# Mutating a minibinder against a phage integrase domain

The target is the N-terminal SAM-like domain of a phage integrase from Thomasclavelia cocleata.

Target sequence: MVFKNILNEVYYEYMEYEGKQVRGYNTIVYYENTMKNYIENSIGRMKIRFIKYKQLQDYFNELEKNKSHTTAVNAKKVIFATL

Starting minibinder: MSEAGMTLDDVLERLREQGFPELARRVRELFRELGDDEDAFLARFLRVMLEAGDEVPSEQVDLIKEAARREIRRAR

A model of the two together, with the target as the first chain:
């Protein structure tokens, strides 16, 4: 099986081996909700090596426009923690 | 020189000239540490650029990324 650094898989590994041990309950809850609702089925399916920075900024801008500033900030925090 | 032929040092010099000398230093140091692992470097590079915010144009960020990728792949 060929191993890929897909954003989703990096997040799952982070949460399993570090995030759940060092993050508070409320942070874990909003990470999981943000991941499930906004990232997991979208940009999270991309391999990190193929994510262009422009694509990432466009993604955050679309979340801010179509959902809210808070949603965009939360998605940015989750992706930042994962990277 | 053309952007397609620019080295990582060339694009980081441009970044310094644009007013981001600390960011250029971080990226050079990151490449020194992770330049033999493309996936690790690219993940950390995205993190560094996200921390820096929207001050650097996305086109410039992607130029730095591609210069680094070329340099990593050439060394393989």

All structures here are computed, and whether a mutation strengthens, weakens or preserves binding is predicted rather than measured.

## Helix 3 and the end of the target chain

A43R replaces an alanine in the binder's helix 3 that rests against the target's Ile48. Is this mutant predicted to retain less affinity than the starting design?

No, it is predicted to hold more. Arg43 keeps the Ile48 contact, reaches the target's Leu83, and hydrogen-bonds to the backbone of Thr82 and Leu83. Its long stem and polar tip probably let it both pack and bond where alanine could only pack. A43R is carried forward.

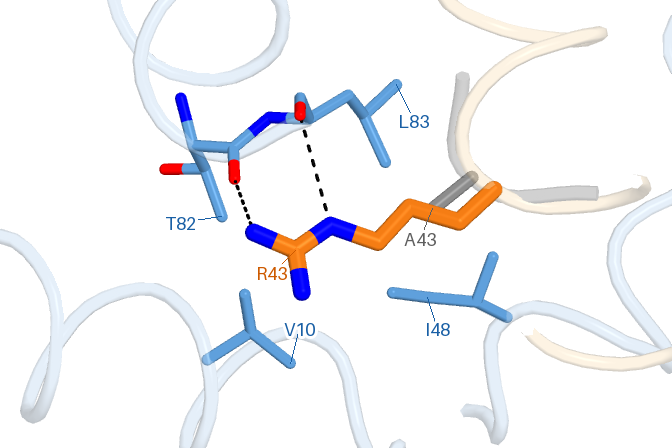
A43R near the target's Ile48, Thr82 and Leu83, with the old side chain in gray, the new one in orange and target residues in blue. Each close-up shows one of several predicted models, with close polar atoms joined by dashes; the text follows the consensus of the predictions, so the two can differ.

Further along helix 3, Glu51 lies against the target's Phe80. In the model, does E51R tighten or loosen the complex?

It tightens the modelled complex. Arg51 touches the same ring and nothing new, so the contacts do not explain the gain. One possibility is that a negative charge is unfavorable on this generally positive target surface. E51R joins A43R in the best design so far.

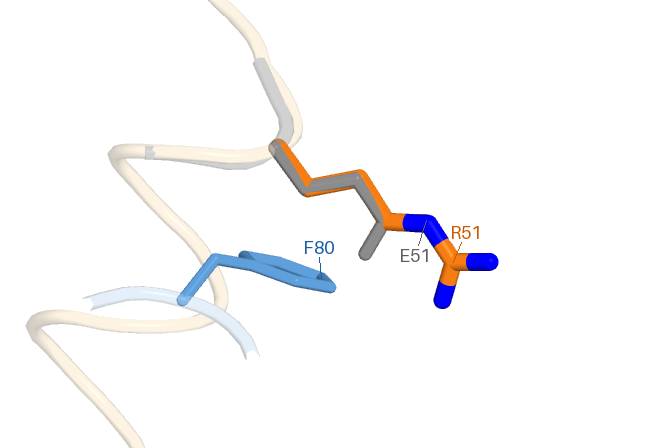
E51R beside the target's Phe80.

## Acidic side chains and the middle of helix 3

Asp62, in the binder's helix 4, sits against the target's Lys52 and Tyr53 and hydrogen-bonds to the backbone of Tyr53 and Lys54. Is the D62A mutant a stronger predicted binder than the best design so far?

No, it is predicted to be far weaker, and the model cannot place it reliably. Alanine has no carboxylate to accept hydrogen bonds from the target's backbone, so the mutation probably removes an anchor.

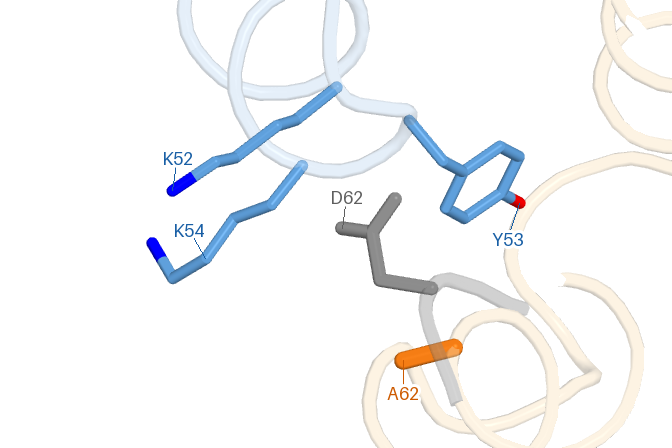
D62A with the target's Lys52, Tyr53 and Lys54.

Glu38, in helix 3, forms a salt bridge with the target's Arg49. Does the E38I mutant retain less predicted affinity?

Yes, far less, and no dependable binding position emerges. Isoleucine cannot pair with arginine, and a hydrophobic group is probably a poor neighbor for that charge.

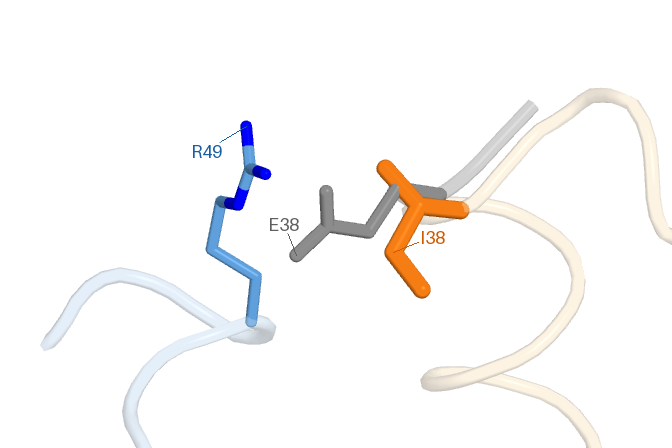
E38I beside the target's Arg49.

At this stage the binder's Leu46, midway along helix 3, only grazes the target's Ile48, Ile51, Tyr53 and Leu83. Does L46G tighten or loosen the modelled complex?

It loosens it greatly, leaving the arrangement of the two proteins uncertain. Even with light contacts, leucine may fill space among these nonpolar side chains. Glycine also tends to destabilize helices, so the binder's own fold may suffer.

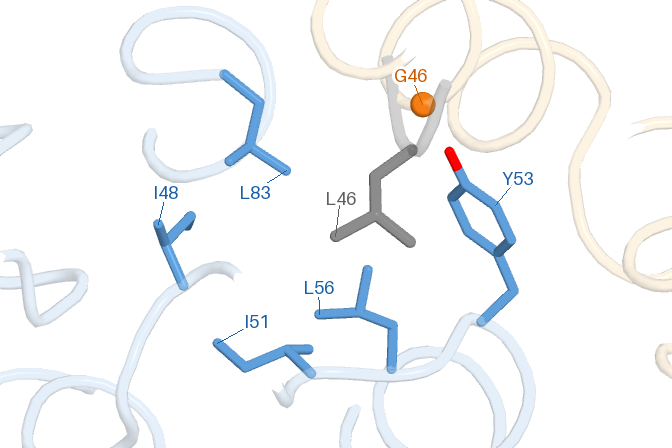
L46G among the target's Ile48, Ile51, Tyr53, Leu56 and Leu83.

## Around the target's Lys54 and Phe80

Ser58, in helix 4, touches the target's Lys54. Is the S58A mutant expected to be a stronger binder?

No, the prediction is about equivalent. Ala58 contacts both Tyr53 and Lys54. Elsewhere, the binder's Leu50 gains a contact with the target's Phe80, while its Glu38 loses the salt bridge to Arg49. The serine hydroxyl appears dispensable, but with no clear gain Ser58 stays.

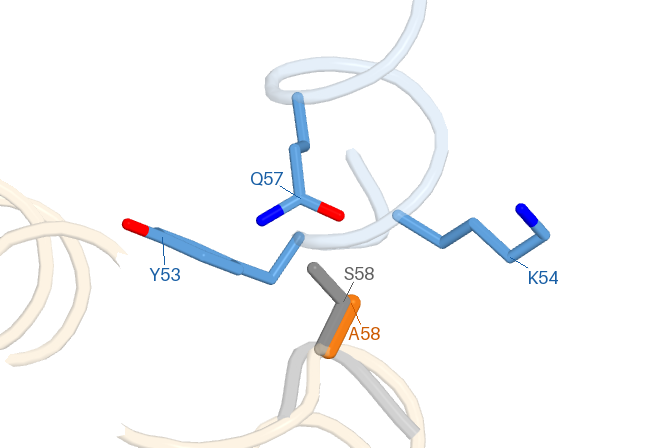
S58A near the target's Tyr53, Lys54 and Gln57.

R51A shortens the helix 3 arginine that leans on the target's Phe80. Is this mutant predicted to retain less affinity?

No, it is predicted to retain about the same, and Ala51 still touches Phe80. This suggests that the earlier gain came more from removing glutamate than from adding arginine. The best design so far keeps Arg51.

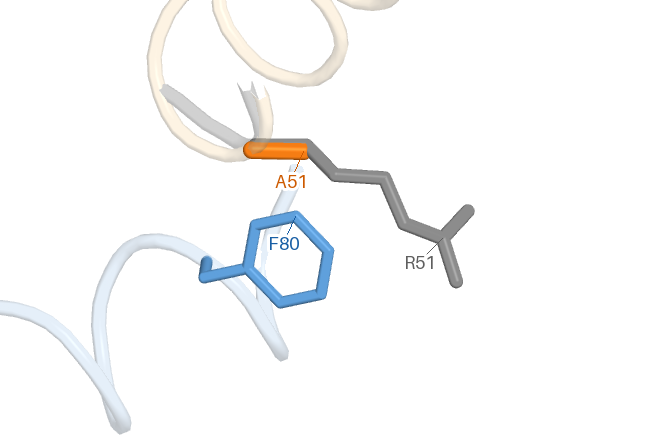
R51A beside the target's Phe80.

## Polar contacts along helices 3 and 4

The binder's Arg43 contacts the target's Ile48 and Leu83 and hydrogen-bonds to the backbone of Thr82 and Leu83. In the model, does R43K tighten or loosen the complex?

It loosens the modelled complex considerably. Lys43 keeps only the Leu83 contact, and the binder's Glu38 again loses its salt bridge. Positive charge alone seems insufficient: arginine's reach and its broad hydrogen-bonding tip probably matter.

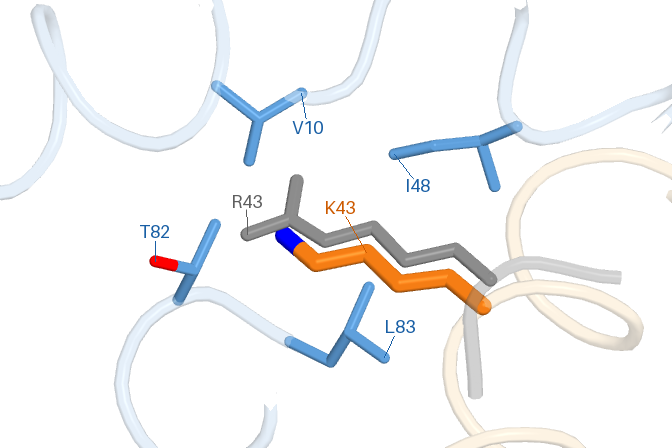
R43K near the target's Ile48, Thr82 and Leu83.

Asp39, in helix 3, touches and hydrogen-bonds to the target's Asn5 and forms a salt bridge with Arg49. Is the D39T mutant a stronger predicted binder?

No, it is predicted to be weaker. Thr39 still touches Asn5 but makes neither polar interaction. Two hydrogen bonds to the target's backbone also disappear, from the binder's Arg43 to Leu83 and from its Lys65 to Ile51. Aspartate's charge likely helps seat this end of the helix.

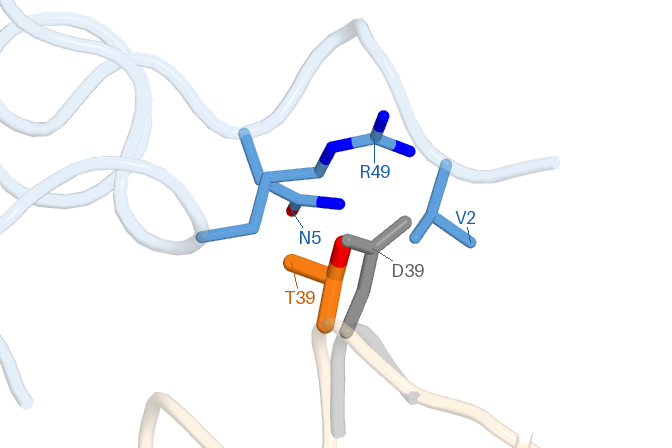
D39T with the target's Val2, Asn5 and Arg49.

D62W puts tryptophan in place of the helix 4 aspartate that bonds to the backbone of the target's Tyr53 and Lys54. Does this mutant retain less predicted affinity?

Yes, far less, with no trustworthy model of the complex. Both a small and a large replacement have now fared badly, which points to the missing carboxylate more than to size.

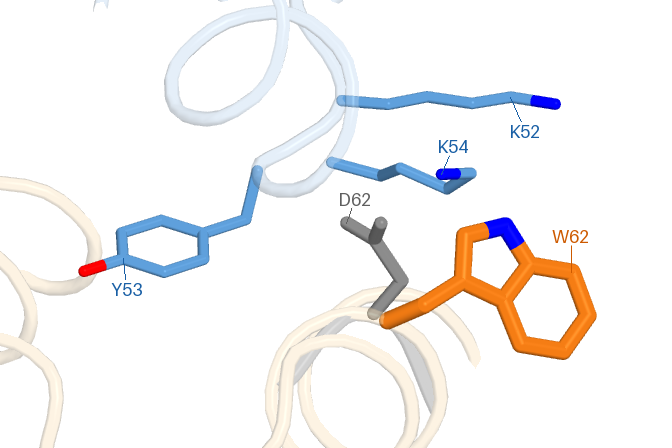
D62W laid onto the earlier design's pose, with the target's Lys52, Tyr53 and Lys54.

R43W replaces the binder arginine that spans from the target's Ile48 to the backbone of Thr82 and Leu83. Does it tighten or loosen the modelled complex?

It loosens it greatly, and the binder's placement becomes unreliable. Although the surroundings are largely nonpolar, a rigid double ring probably cannot fit among them and reproduce arginine's hydrogen bonds.

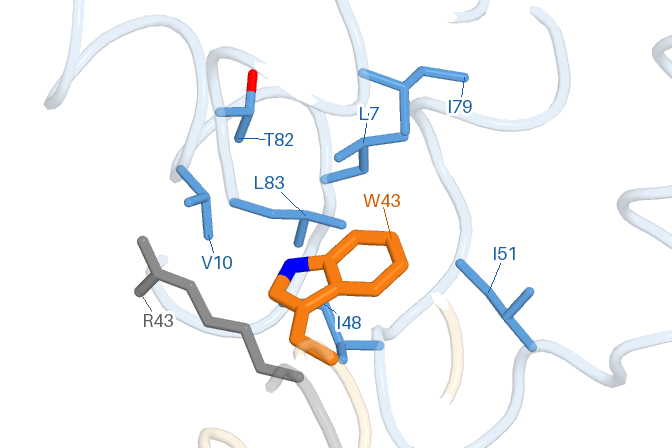
R43W among the target's Leu7, Val10, Ile48, Thr82 and Leu83.

## The surface around the target's Tyr53

S58E lengthens the helix 4 serine that touches the target's Lys54 and gives it a negative charge. Is this mutant expected to bind more strongly?

No, it is expected to bind far more weakly, and the model finds no convincing fit. A nearby lysine does not guarantee a useful salt bridge. Since serine and alanine both work, the site may lack room for glutamate, or its charge may repel the binder's Asp62 one turn away.

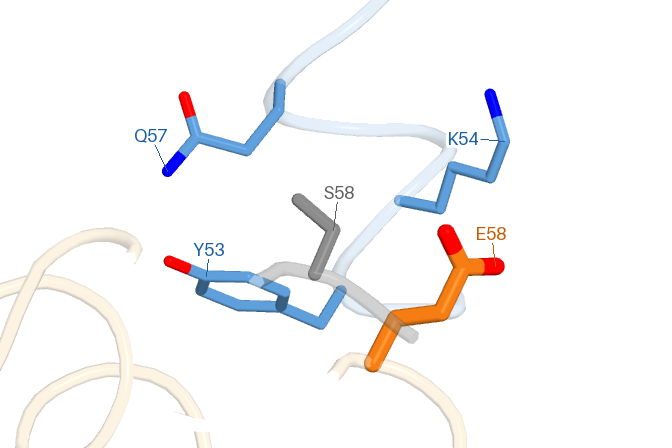
S58E near the target's Tyr53, Lys54 and Gln57.

Leu50, in helix 3, nestles against the target's Tyr53, Leu56 and Phe60. Is the L50W mutant predicted to retain less affinity?

Yes, far less. Trp50 keeps Phe60 but trades Tyr53 and Leu56 for the target's Lys76 and Phe80. The binder's Arg43 gains a contact with Val10 but loses its hydrogen bond to Leu83, its Arg47 leaves Phe80, and its Glu38 salt bridge breaks. The ring seems too large for leucine's place, disturbing contacts along the helix.

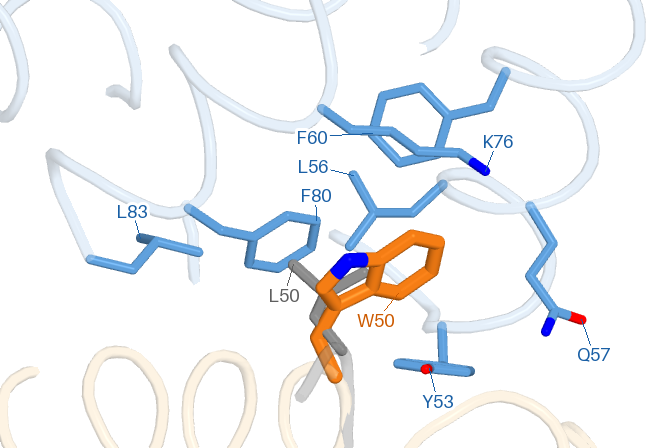
L50W among the target's Tyr53, Leu56, Phe60, Lys76 and Phe80.

Glu59, in helix 4, only brushes the target's Lys54. In the model, does E59K tighten or loosen the complex?

It loosens the modelled complex. Lys59 makes no lasting contact with the target. The binder's Gly53 gains a backbone hydrogen bond to the target's Tyr53, but its Asp62 no longer nestles against Lys52 and Tyr53. Reversing the charge near the target's lysines may push this part of the helix away.

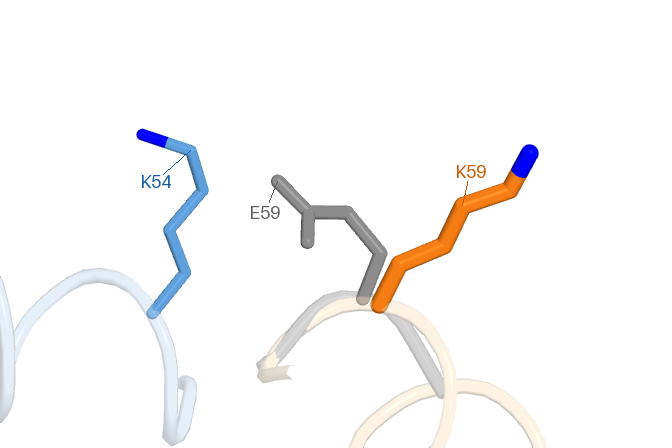
E59K beside the target's Lys54.

## Helix 4 and the stretch from the target's Arg49 to Lys54

The binder's Lys65 hydrogen-bonds to the backbone of the target's Ile51. Is the K65R mutant a stronger predicted binder than the best design so far?

Yes, it is predicted to be stronger. Arg65 bonds to the backbone of Arg49 instead and lies against Lys52. The binder's Leu46 also settles on the target's Tyr53, its Leu50 reaches Phe80, and its Gly53 forms a backbone hydrogen bond with Tyr53. Arginine's longer reach may allow both helices to sit more snugly. K65R is carried forward.

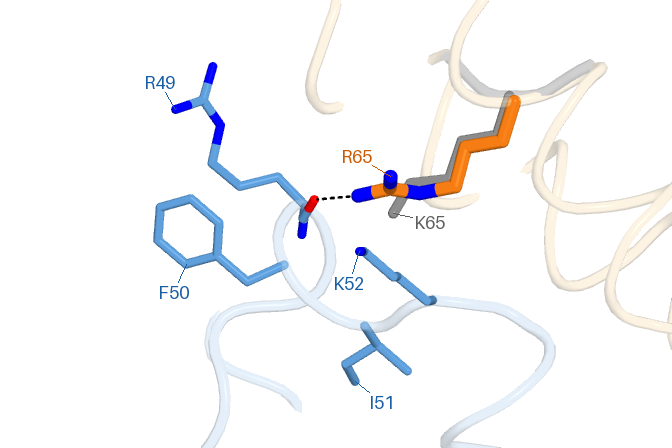
K65R with the target's Arg49, Phe50, Ile51 and Lys52.

With Arg65 in place, the binder's Asp62 still touches the target's Lys52 and Tyr53 and bonds to the backbone of Tyr53 and Lys54. Does D62W leave less predicted affinity in this setting?

Yes, far less, again without a reliable position for the binder. Arg65 apparently cannot make up for losing the aspartate.

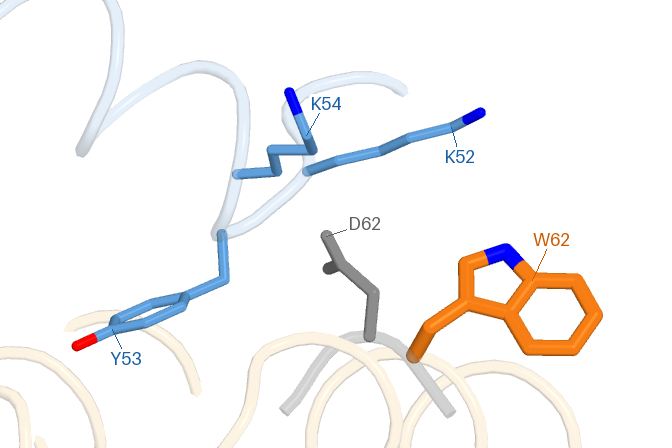
D62W with the target's Lys52, Tyr53 and Lys54.

Arg73, late in helix 4, lies close to the target's Arg49, which is also positive. Does R73L tighten or loosen the modelled complex?

Neither; the predicted binding is about unchanged. Leu73 makes no persistent contact with the target, and any repulsion it relieves was probably minor at this edge of the interface. Arg73 stays.

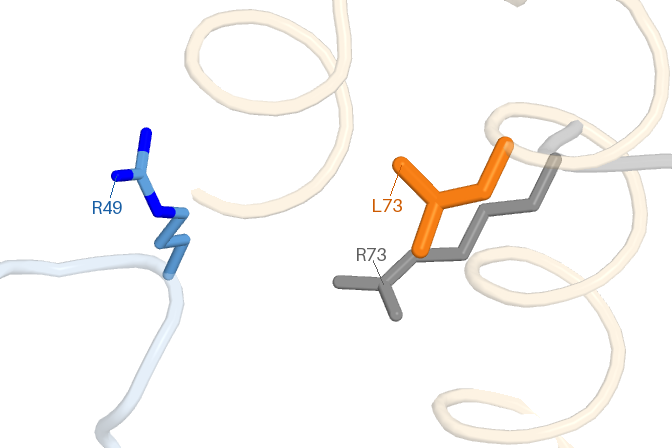
R73L near the target's Arg49.

## What this target wants from a binder

The best design overall carries A43R, E51R and K65R, and is predicted to bind far better than the starting design, with a confidently modelled interface.

Final minibinder: MSEAGMTLDDVLERLREQGFPELARRVRELFRELGDDEDAFLRRFLRVMLRAGDEVPSEQVDLIREAARREIRRAR

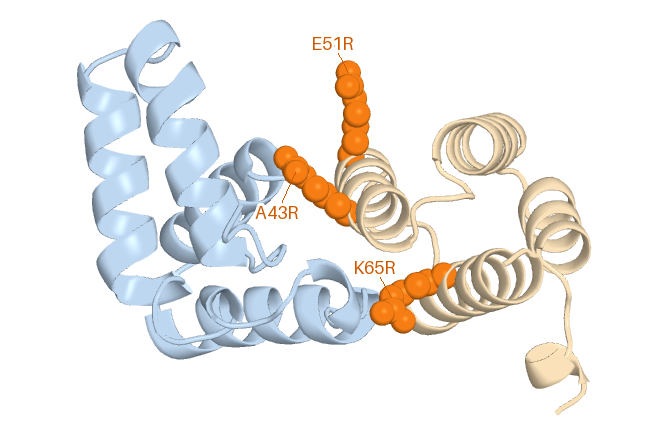
The whole final complex, with the target in pale blue, the binder in pale orange and side chains that differ from the start as orange spheres.

The predictions favor a nonpolar center held in place by polar side chains. The binder's Leu46 and Leu50 together cover the target's Ile51, Tyr53, Leu56, Phe60, Phe80 and Leu83. Medium-sized aliphatic side chains appear to suit this patch, whereas glycine at 46 and tryptophan at 50 fare badly.

Around that center, the models favor side chains that bond to the target's backbone: Asp62 to Tyr53 and Lys54, Arg43 to Thr82, and Arg65 to Arg49. Arginine beats lysine at both 43 and 65, and tryptophan suits neither 43 nor 62. The acidic Glu38 and Asp39 are best kept opposite the target's Arg49.

Finally, the predictions favor a small residue at binder position 58, glutamate over lysine at 59, and arginine or alanine over glutamate at 51. Position 73 accepts either arginine or leucine.